# Editing a nanobody against a Sphingomonas HTH marR-type domain-containing protein

The target, possibly one domain of the full protein: MFVEPRWDMLLDLYVARLKELKISVSSLCVAANIPTTTALRHIAELVQHGEIKRTPDPTDQRRAFLDLSDHTFARMNDWIDHCL

The starting nanobody, numbered sequentially along its chain: QVQLVESGGGLVQAGDSLRLSCAASGRTIDDLAMAWFRQAPGKEREFVAAIIPLIDFTYYADSVRGRFTISKDNAKNTVNLRMNSLKSEDTAIYYCAASTDFDFDRLDEESFYHYWGQGTQVTVSS

Every structure here, and every gain, loss or tie in binding, is a computational estimate rather than a measurement.

## D31Q, I55L and F102W

Q: What is the verdict on D31Q, I55L and F102W: tighter, looser or the same?

A: Much looser, in the prediction. In the starting design, D31 in CDR1 forms a salt bridge with target R41, and I55 in CDR2 rests against target L40. F102 in CDR3 covers T36, T37 and L40 on the same target helix. The edited nanobody finds no reliable placement. Lost charge, altered branching or a bulkier ring could each be responsible.

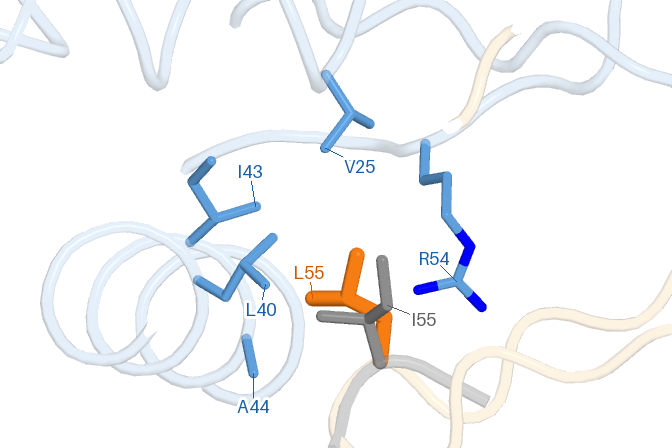
I55L near target V25, L40, A44 and R54, with the old side chain gray, the new one orange and target residues blue. Here and below, any dashes link polar atoms that lie close in one sampled model; a bond that most other predictions lack is treated as absent in the text.

## Y59N

Q: Could you say whether Y59N is favourable for binding?

A: No, it is predicted to be unfavourable. Y59 in CDR2 lies against target loop residues Q61 and R62 and hydrogen-bonds to R62. Asparagine touches and hydrogen-bonds to Q61 but loses R62. New contacts elsewhere, from binder F57 to target R63 and binder R65 to target Q61, do not compensate. The tyrosine's reach to R62 probably matters.

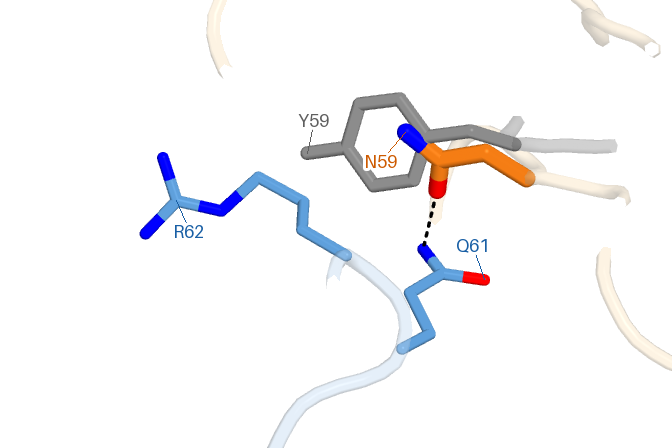
Y59N beside target Q61 and R62.

## L54S

Q: Does L54S raise binding?

A: It doesn't; predicted binding drops sharply. The binder's L54, in CDR2, nestles against L40, R41 and A44 on the target helix. With serine there, no convincing complex emerges. A small polar side chain probably cannot cover this patch, which is largely nonpolar, including the stem of the arginine.

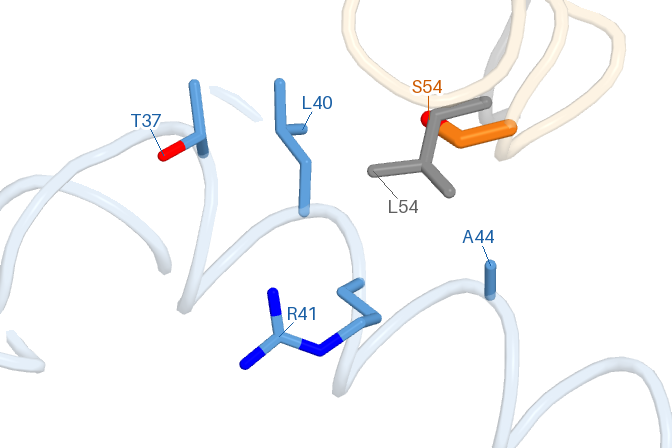
L54S beside target T37, L40, R41 and A44.

## I52N, L54I and T100S

Q: Would I52N, L54I and T100S likely compromise the binder's hold?

A: Yes, the predicted hold is far weaker. Of these binder residues, only L54 has substantial target contact: I52 in CDR2 just grazes target L40, and T100 in CDR3 has no lasting partner. The new placement is too uncertain to read. Peripheral residues may support loop shape, but this design cannot separate that from the change at 54.

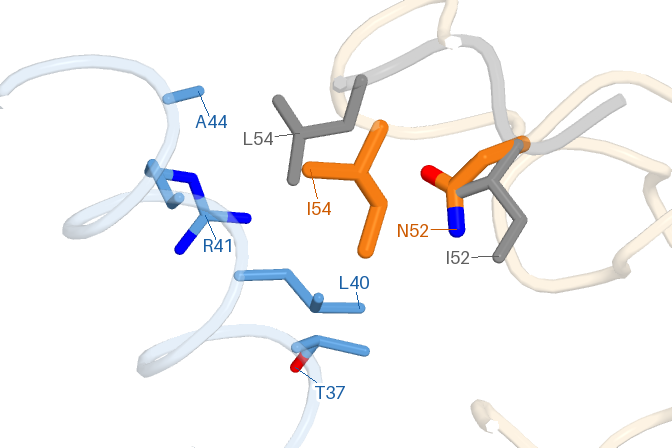
L54I and I52N near target T37, L40, R41 and A44.

## D31S, I55P and Y59F

Q: True or false: D31S, I55P and Y59F would favor binding over the running best.

A: False; they are predicted to disfavor it heavily. Serine lacks the charge that pairs with target R41, and phenylalanine lacks tyrosine's hydroxyl. Proline constrains the backbone where I55 makes a main-chain hydrogen bond with R54 on a target strand. No dependable binding geometry results, and any of these changes could contribute.

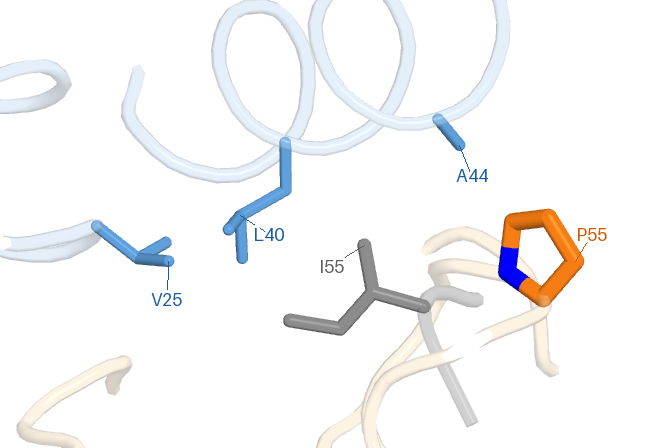
I55P near target V25, L40 and A44.

## F102I, D105Y and E109D

Q: Tighter, looser or the same with F102I, D105Y and E109D?

A: Tighter, by prediction. All three sit in CDR3. I102 keeps target T36 and L40 but gives up T37. Where D105 only brushes target R62, Y105 lies against it and adds a backbone hydrogen bond, plausibly because a ring offers arginine a broad surface. Position 109 has no consistent target contact either way. The credit cannot be divided here, and all three edits carry forward in the new running best.

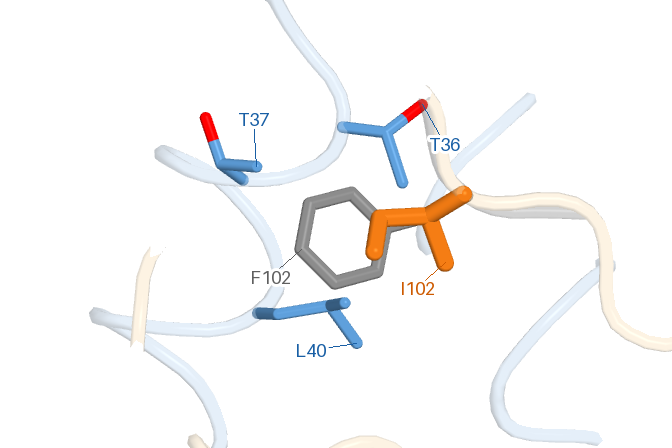
F102I beside target T36, T37 and L40.

## L54I, I102F and F104M

Q: Are L54I, I102F and F104M a favourable set of edits?

A: They are predicted to be about neutral. I54 touches target L40 and R41, as leucine does in the running best, and F102 regains target T37. In CDR3, F104 spans target V25, S26 and L40, while methionine reaches only V25. A tie can hide opposing effects, so no individual edit is shown to be neutral. The running best stays.

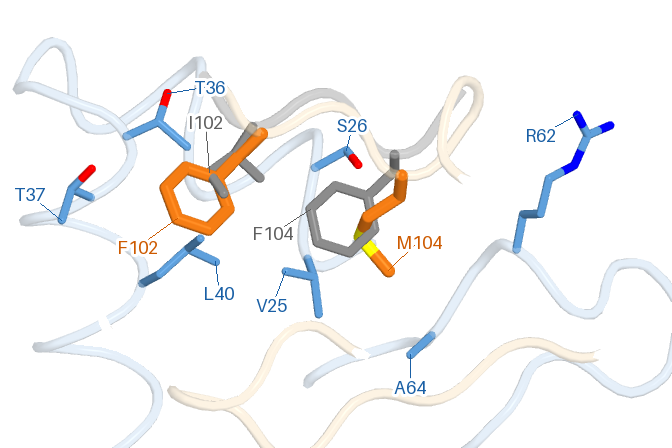
F104M and I102F among target V25, S26, T36, T37, L40, R62 and A64.

## I55L, Y59L and I102L

Q: Do I55L, Y59L and I102L raise binding?

A: They don't; they lower predicted binding greatly. Both isoleucines touch target L40, and leucine moves their branch point away from the backbone. Y59L removes the ring and hydroxyl facing target Q61 and R62. The nanobody no longer docks credibly, so hydrophobicity alone seems insufficient at one or more of these positions.

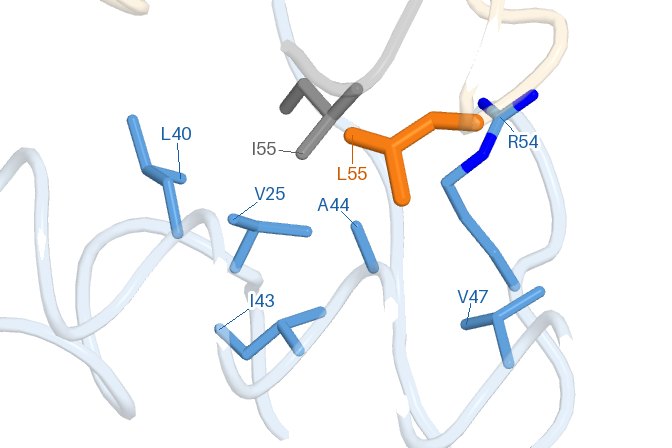
I55L near target V25, L40, I43, A44, V47 and R54.

## I102F

Q: Would I102F alone likely compromise the hold?

A: Yes, the predicted hold weakens. Phenylalanine keeps target T36 and L40 and adds T37, while binder L54 picks up target A44. These extra contacts do not explain the loss. The compact isoleucine may simply fit the helix more comfortably, which suggests F102I contributes to the earlier CDR3 gain.

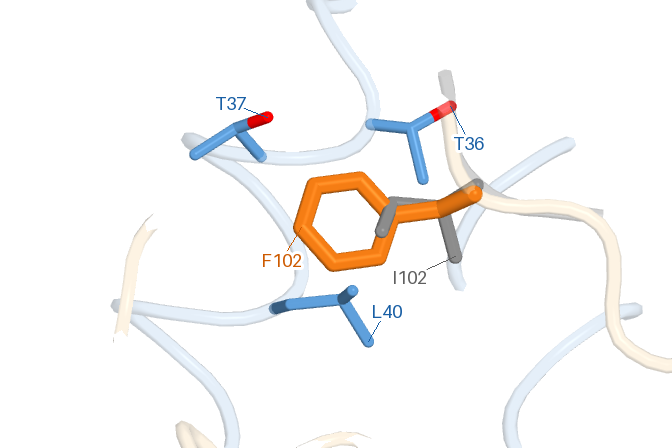
I102F beside target T36, T37 and L40.

## L54E, Y59W and Y105D

Q: True or false: L54E, Y59W and Y105D would favor binding.

A: False; predicted binding is far poorer. Glutamate puts a charge where leucine meets target L40 and R41. Tryptophan enlarges the ring beside target Q61 and R62, and aspartate removes the other tyrosine contacting R62. No trustworthy complex forms. Adding acids near the target's arginines is evidently not enough in this combination.

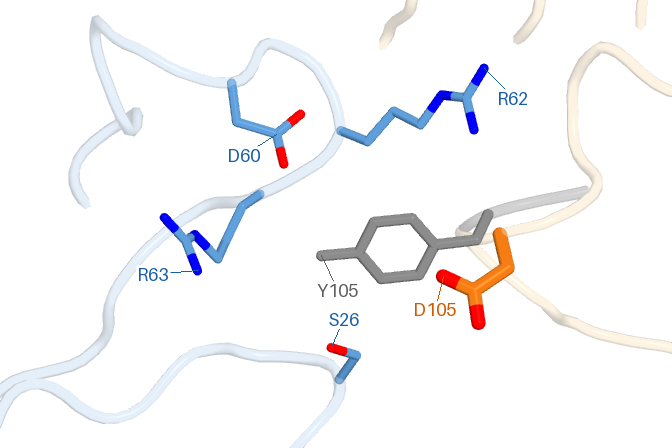
Y105D, laid onto the earlier design's pose, near target S26, D60, R62 and R63.

## D31G, D56P and Y105R

Q: What is the verdict on D31G, D56P and Y105R?

A: Much looser, as modelled. Glycine removes the salt bridge to target R41. Proline may distort CDR2 where D56 has a backbone hydrogen bond with target R54. Arginine at 105 brings a positive charge toward target R62. All are plausible liabilities, but with the docking unresolved, none can be singled out.

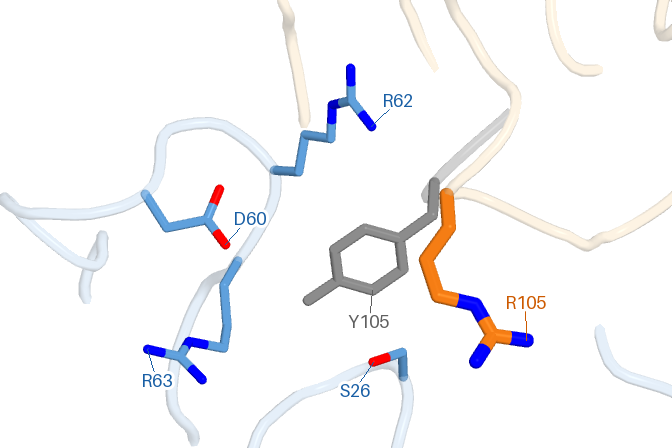
Y105R, overlaid on the earlier design's pose, near target S26, D60, R62 and R63.

## I52V, Y59A and F104L

Q: Could you say whether I52V, Y59A and F104L are favourable?

A: No, they are predicted to be strongly unfavourable. Each shrinks a side chain: I52 at the edge of target L40, Y59 against target Q61 and R62, and F104 over target V25, S26 and L40. The binder's position becomes uncertain, perhaps because too much contact surface disappears at once.

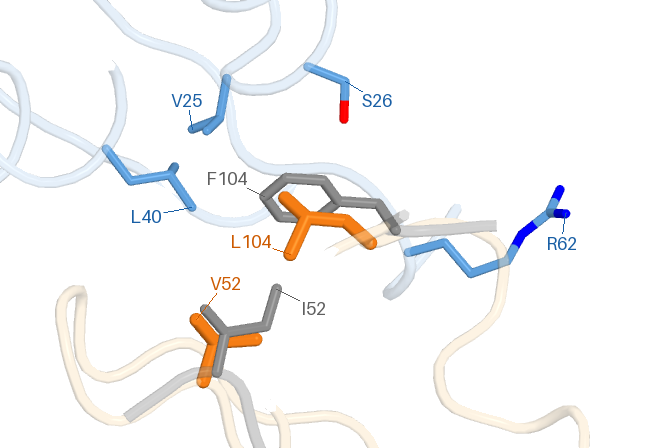
F104L and I52V near target V25, S26, L40 and R62.

## L54I

Q: Does L54I alone raise binding?

A: It does, in the prediction, and it carries forward in the new running best. Isoleucine touches the same target residues as leucine, L40 and R41, so the contacts do not explain the gain. Branching nearer the backbone may improve the fit or steady CDR2. In hindsight, L54I may offset I102F in the earlier tie, and its companions are the likelier trouble in the design with I52N and T100S.

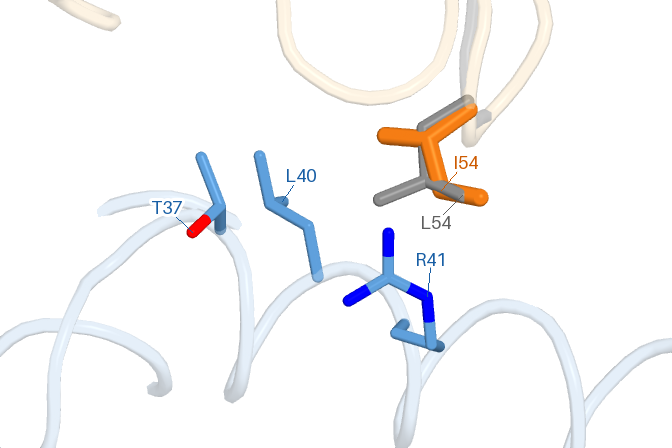
L54I beside target T37, L40 and R41.

## F57E

Q: Would F57E likely compromise the hold?

A: Yes, severely, according to the prediction. F57 in CDR2 lies against target R62. Glutamate could in principle pair with that arginine, yet the design settles into no clear binding mode. R62 appears to need a broad, flat partner here more than an opposite charge.

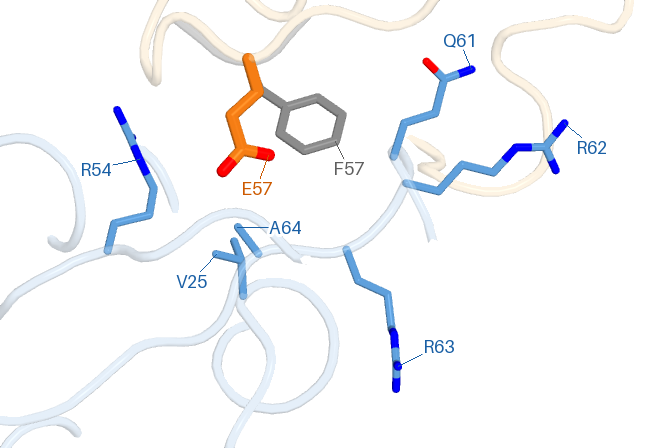
F57E near target V25, R54, Q61, R62, R63 and A64.

## D31W, I55M and F104I

Q: True or false: D31W, I55M and F104I would favor binding.

A: False; the predicted loss is large. Tryptophan cannot keep the salt bridge to target R41. Flexible methionine replaces the isoleucine now touching target L40 and A44, and F104I takes away the ring over target V25, S26 and L40. There is no reliable complex to show which change matters most.

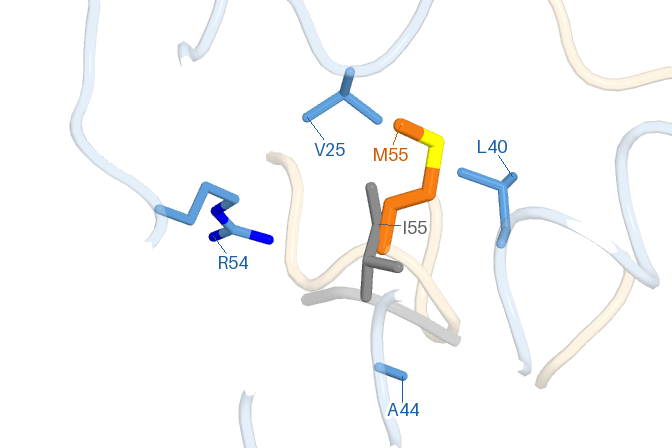
I55M, laid onto the earlier design's pose, near target V25, L40, A44 and R54.

## D31Y, I52M and Y59N

Q: Tighter, looser or the same with D31Y, I52M and Y59N?

A: Far looser, by prediction. D31Y removes the charge facing target R41, I52M lengthens a side chain skimming target L40, and Y59N removes the ring against target Q61 and R62. The placement is again unconvincing. Y59N alone costs less in the starting design, so the other edits may deepen the loss.

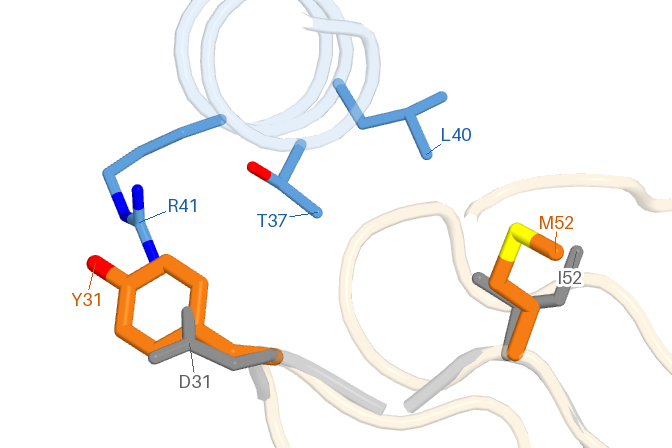
D31Y and I52M, overlaid on the earlier design's pose, near target T37, L40 and R41.

## What this target wants from a binder

The best design overall carries L54I, F102I, D105Y and E109D: QVQLVESGGGLVQAGDSLRLSCAASGRTIDDLAMAWFRQAPGKEREFVAAIIPIIDFTYYADSVRGRFTISKDNAKNTVNLRMNSLKSEDTAIYYCAASTDIDFYRLDDESFYHYWGQGTQVTVSS

It is predicted to bind far better than the start, though confidence in its modelled interface is moderate.

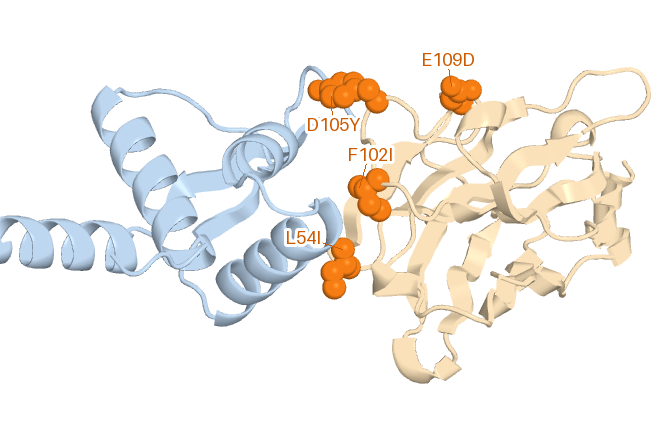
The whole final complex, with the target pale blue, the binder pale orange and the side chains that differ from the start as orange spheres.

Around target L40, the predictions favor branched, nonpolar side chains. Single edits support isoleucine over leucine at binder 54 and over phenylalanine at 102. Binder I55 and F104 complete this patch, with F104 extending to target V25 and S26.

At the target's Q61 and R62, the predictions favor aromatic rings: binder F57, Y59 and Y105. The first two are supported by single edits, while Y105 arrives only in company.

Polar contacts frame these patches. Binder D31 pairs with target R41, binder I55 and D56 make backbone hydrogen bonds with target R54, and framework Y60 and R65 meet target Q61. Every design that replaces D31 or I55 fares far worse in prediction, though neither is ever edited alone.

The predictions argue most directly against a small polar residue at binder 54, an acid at 57 and asparagine at 59, and more tentatively against proline at 55 or 56. They favor a close fit over simply touching more of the target.